Engineer: The target is an ASCH domain-containing protein, with this sequence: MGEIDPEALLPNEHVRNAVREGEVTQLSRGATTRYAETGDTFELDGEAFEIVAVEERTLGELTDADARREGSADLEAYRERMVAVHPGDFEWDEESAIVSYRFERR

The starting binder is: SRFRFRNPRKGGEEVEVDADELKRELRERGLIEEEDYFSDAFWEKLIAALLEGDIERALRILSAALMDIKDEEKLRRAKEALEEFLRRQ

Analyst: Every structure and binding outcome here comes from computation rather than experiment.

Engineer: In what direction, if any, would the binder mutation E44A move binding?

Analyst: Neither way; predicted binding stays put, and the starting design remains our template. Position 44, in helix 2, makes no lasting target contact as glutamate or alanine.

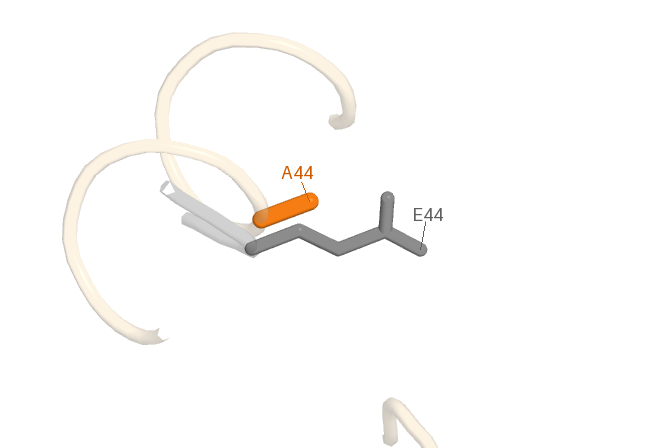
E44A, with no target residue close enough to draw; close-ups show old side chains in gray, new ones in orange and target residues in blue. Each close-up shows one of several predicted models, with close polar atoms joined by dashes; the description keeps to bonds found in a majority of the models.

Engineer: Does the A65L variant bind more tightly than the template?

Analyst: No, less tightly, by prediction. A65 in helix 3 grazes target R81, A84 and V85, and with leucine the binder has no reliable placement. Leucine's shape may fit this spot poorly.

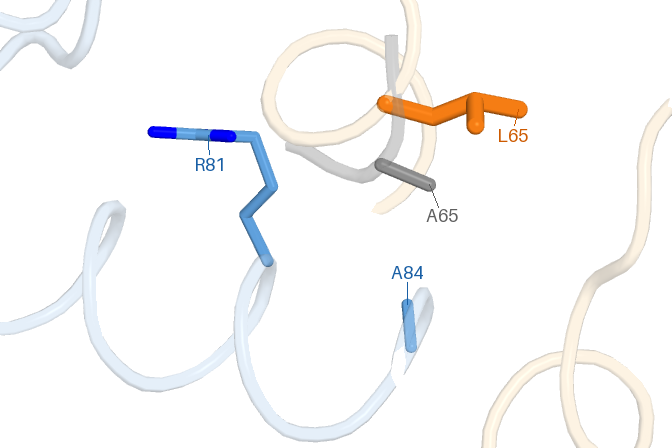
A65L beside target R81 and A84.

Engineer: Should I expect Y37D to leave binding intact, or change it?

Analyst: Expect a change for the worse. The binder's loop residue Y37 rests against target V85, H86 and P87, while the aspartate variant finds no convincing position. A small, charged group probably cannot replace a ring on that largely nonpolar patch.

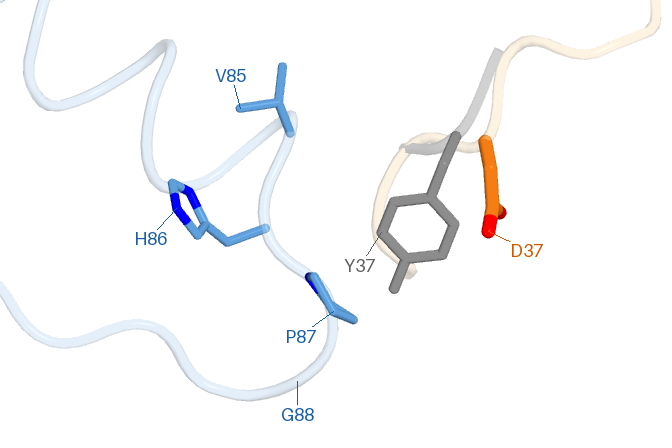
Y37D with target V85, H86, P87 and G88.

Engineer: Is the binder improved by R60Q?

Analyst: It appears not; predicted binding is about the same. Arginine and glutamate at this helix 3 position both merely brush target E80, suggesting that the positive charge contributes little.

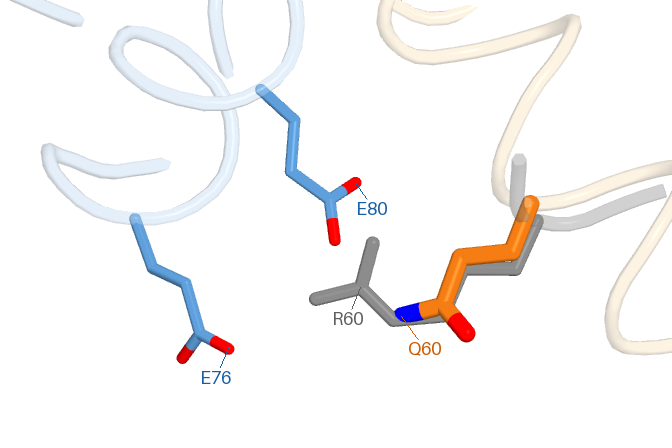
R60Q near target E76 and E80.

Engineer: If A65I went in, would the complex be more or less stable?

Analyst: About equally stable in the model, so the template stands. Isoleucine sits against target R81 and A84, which alanine only grazed. Binder D68 gains a hydrogen bond to target H14, but binder S39 loses one to target V83, and nearby packing shifts. The gains and losses may cancel.

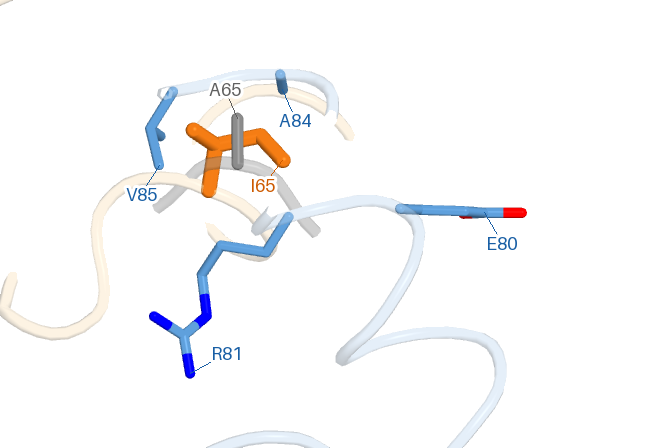
A65I among target E80, R81, A84 and V85.

Engineer: Which way, if any, would I61L move binding?

Analyst: Upward, by prediction, and this variant becomes the template. I61 in helix 3 has no consistent target contact, whereas leucine lies against target E80. The two are equal in size, so leucine's different branching probably lets it reach the glutamate's nonpolar stem.

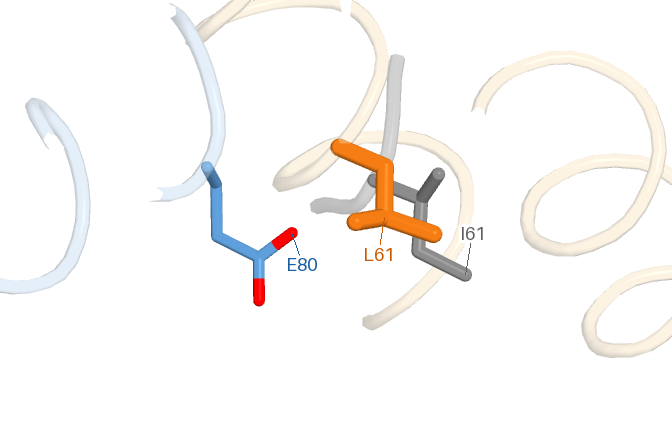
I61L beside target E80.

Engineer: With L61 in place, does E44A bind more tightly than the template?

Analyst: No, it is predicted to bind far less tightly. Binder E44 still has no lasting target contact, yet the alanine variant cannot be placed reliably. The contacts don't explain this, but a mutation tolerated in one background need not be tolerated in another.

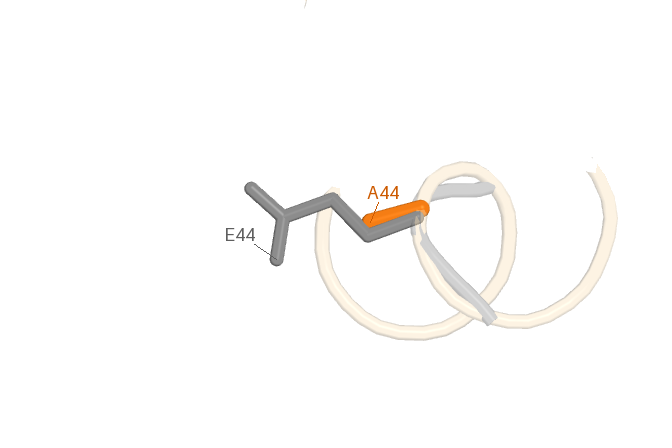
E44A laid onto the earlier design's pose, with no target residue close enough to draw.

Engineer: Should I expect S39W to preserve binding, or change it?

Analyst: Expect a large change for the worse. Binder loop residue S39 hydrogen-bonds to the backbone of target V83 and pairs backbone to backbone with target A84. With tryptophan, no dependable arrangement emerges; its bulk probably prevents that close approach.

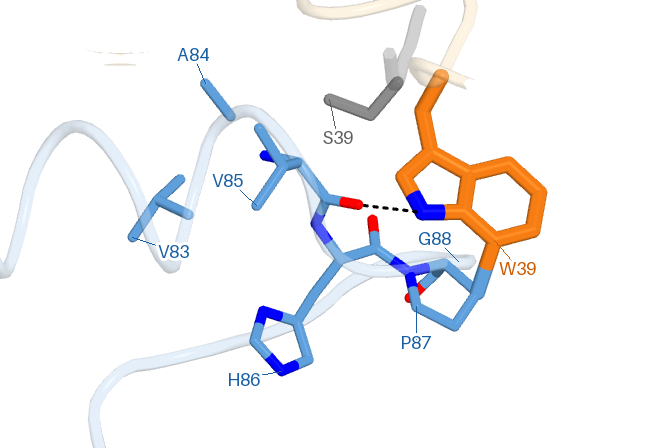
S39W alongside target residues V83 through G88.

Engineer: Is the binder improved by I69Y?

Analyst: It appears so; predicted binding improves, and Y69 joins the template. Isoleucine at this loop position has no steady partner, while tyrosine settles against target S72 and A73, whose small side chains plausibly let a ring lie close. Binder A65 also gains a backbone hydrogen bond to target R81.

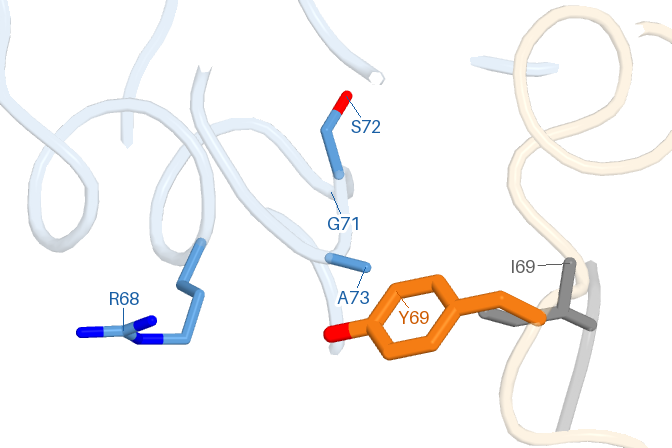
I69Y with target R68, G71, S72 and A73.

Engineer: Would F38L make the complex more or less stable?

Analyst: Much less stable, as modelled. Binder loop residue F38 presses on target A84, but leucine only skims A84 and V85. Binder L66 gains contact with target H14, while binder L61 and A64 lose target E80 and A77, respectively. The ring may help seat the whole interface.

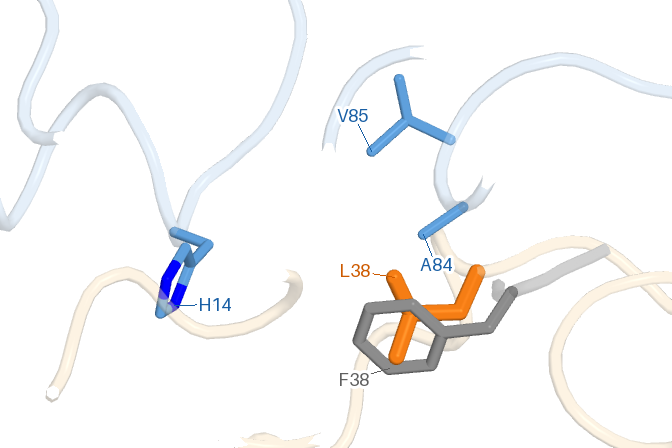
F38L near target H14, A84 and V85.

Engineer: In what direction, if any, would M67F move binding?

Analyst: Sharply downward, by prediction. Binder loop residue M67 nestles among target H14, V15 and R81. Phenylalanine keeps those and adds target V24 and G71, but binder A65 loses its backbone hydrogen bond to R81. A rigid ring may distort a site that flexible methionine fits.

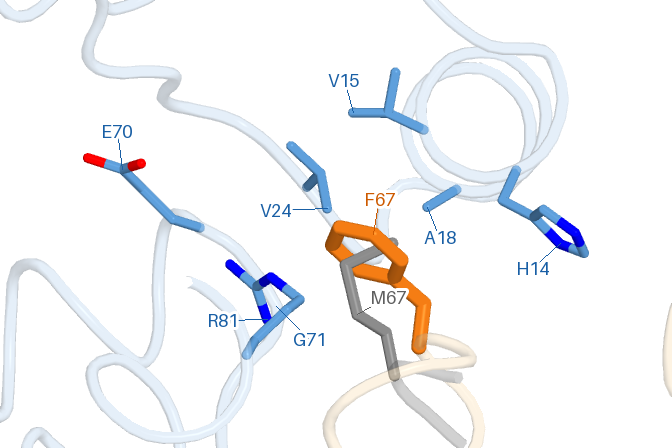
M67F among target H14, V15, V24, G71 and R81.

Engineer: Does Y69F bind more tightly than the template?

Analyst: No, less tightly in the model. Phenylalanine loses tyrosine's hold on target S72 and A73. Binder A64 also leaves target A77, though binder L66 meets target H14. Only the hydroxyl differs, so it may help position the ring, although no specific hydrogen bond accounts for that.

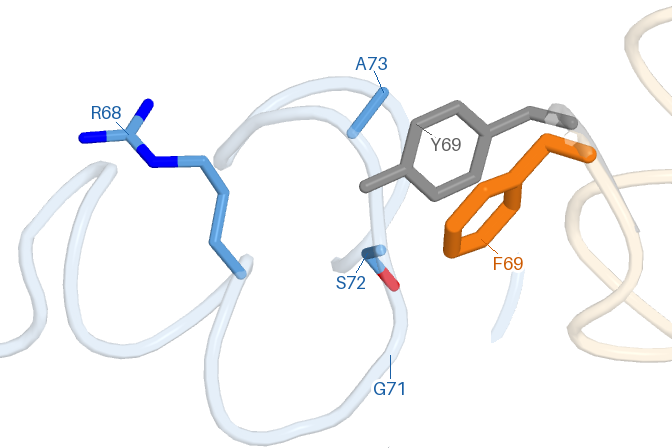
Y69F with target R68, G71, S72 and A73.

Engineer: Should I expect M67Y to leave binding intact, or change it?

Analyst: Expect it to worsen. Tyrosine keeps methionine's partners, adds target A18 and V24, and hydrogen-bonds to target R81. Yet binder A65 again loses its backbone bond to R81. Both rings touch more of the target and both cost that bond, which suggests that fit matters more here than added contact.

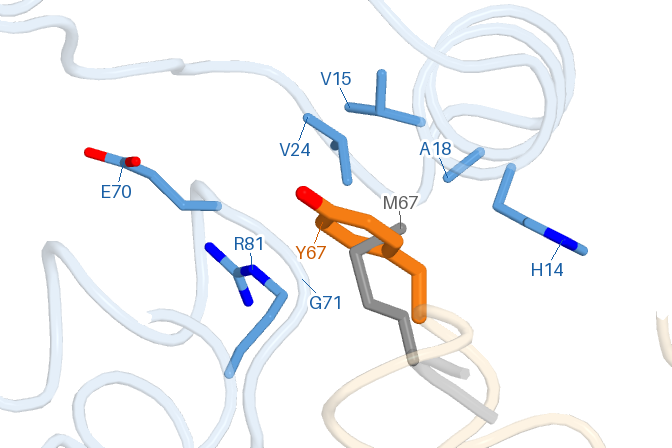
M67Y among target H14, V15, A18, V24 and R81.

Engineer: Is the binder improved by L66A?

Analyst: It appears not; predicted binding worsens. L66 in helix 3 only grazes target H14, and alanine has no steady contact. However, binder M67 loses target V15 and R81, and binder D68 comes near the like-charged target E23. Leucine may hold the adjoining loop in shape.

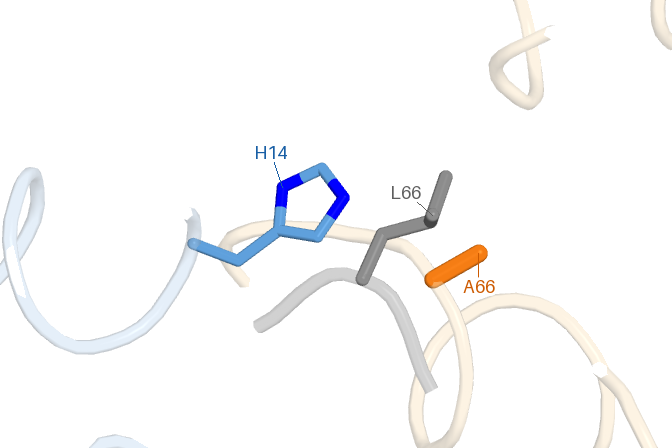
L66A near target H14.

Engineer: If R60F went in, would the complex be more or less stable?

Analyst: More stable, by prediction, so F60 enters the template. Arginine has no lasting contact in this background, whereas phenylalanine lies across target E76, A77 and E80. Although that helix is acidic, its alanine and glutamate stems probably offer a nonpolar bed for the ring.

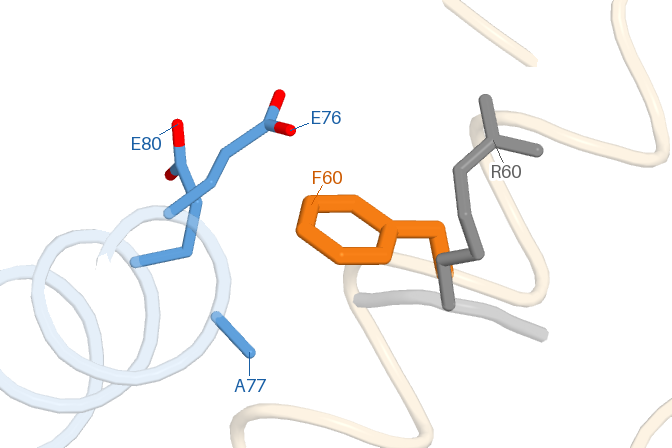
R60F beside target E76, A77 and E80.

Engineer: Which way, if any, would A64Q move binding?

Analyst: Steeply downward, as computed. A64 in helix 3 sits against target A77, and with glutamine the binder's placement becomes uncertain. Two alanines meeting let helices approach closely, probably leaving no room for a longer, polar side chain.

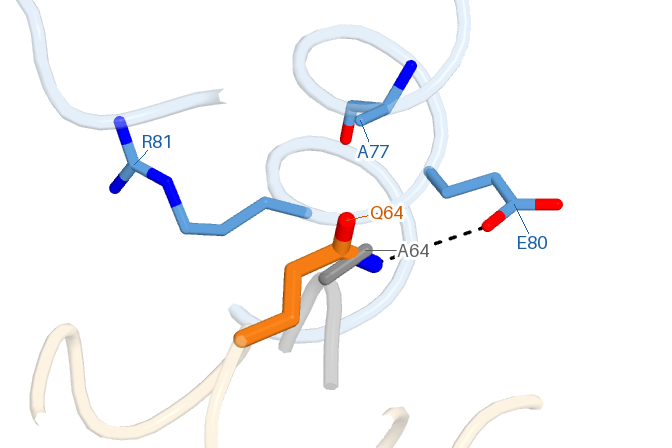
A64Q with target A77, E80 and R81.

Engineer: Does K70L bind more tightly than the template?

Analyst: No, far less tightly, by prediction. Binder loop residue K70 forms a salt bridge with target E23. Leucine cannot pair with that charge, which may be why the variant has no reliable bound position.

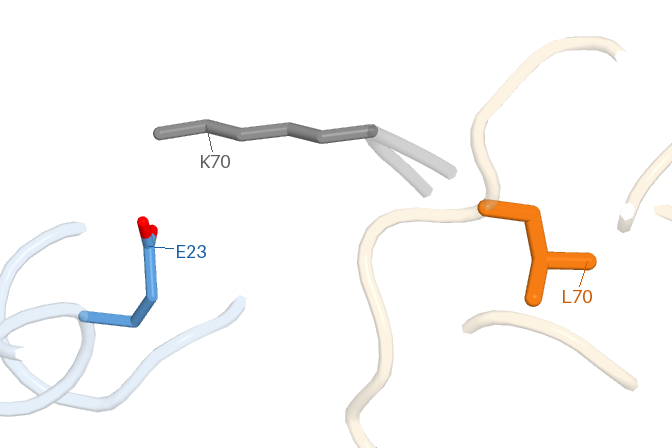
K70L laid onto the earlier design's pose, near target E23.

Engineer: Should I expect K74F to preserve binding, or change it?

Analyst: Expect a change for the worse. Neither lysine nor phenylalanine at this helix 4 position steadily touches the target, so the contacts leave the result unexplained.

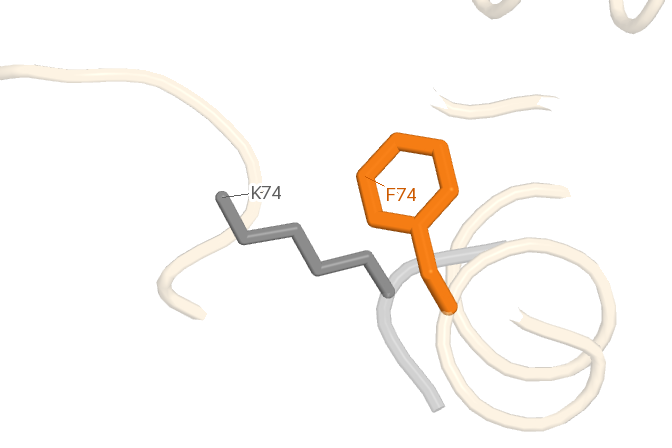
K74F, with no target residue close enough to draw.

Engineer: Which design comes out best overall?

Analyst: R60F/I61L/I69Y, which has a confidently modelled interface and far better predicted binding than the start. Its sequence is: SRFRFRNPRKGGEEVEVDADELKRELRERGLIEEEDYFSDAFWEKLIAALLEGDIERALFLLSAALMDYKDEEKLRRAKEALEEFLRRQ

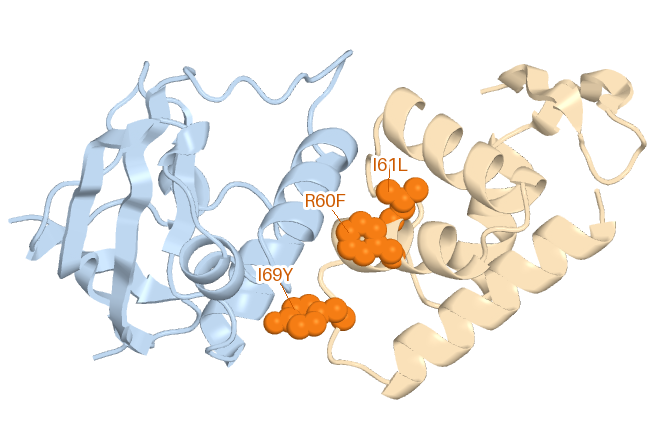
The whole final complex, with the target pale blue, the binder pale orange and the R60F/I61L/I69Y side chains as orange spheres.

Engineer: What does this target want from a binder?

Analyst: The predictions favor nonpolar packing along the target helix bearing E76, A77 and E80: a ring at binder position 60, leucine at 61 and a small alanine at 64. Binder K45 and R57 add salt bridges to target E80, and the backbone of binder A65 hydrogen-bonds to target R81.

Around target V83 to P87, they favor the binder's aromatic Y37 and F38 and a small, hydrogen-bonding S39. Binder F42 also rests on target A84, and binder D36 hydrogen-bonds to target H14.

In the binder loop after L66, they favor flexible M67 against target V15, G71 and R81, tyrosine at 69 over target S72 and A73, and a positive charge at 70 facing target E23.

They disfavor bulk at binder positions 39 and 64, leucine at 65, rings at 67, and losing the rings at 37 and 38, the hydroxyl at 69 or the charge at 70. They also favor keeping binder E44, L66 and K74, even though these have little or no direct contact with the target.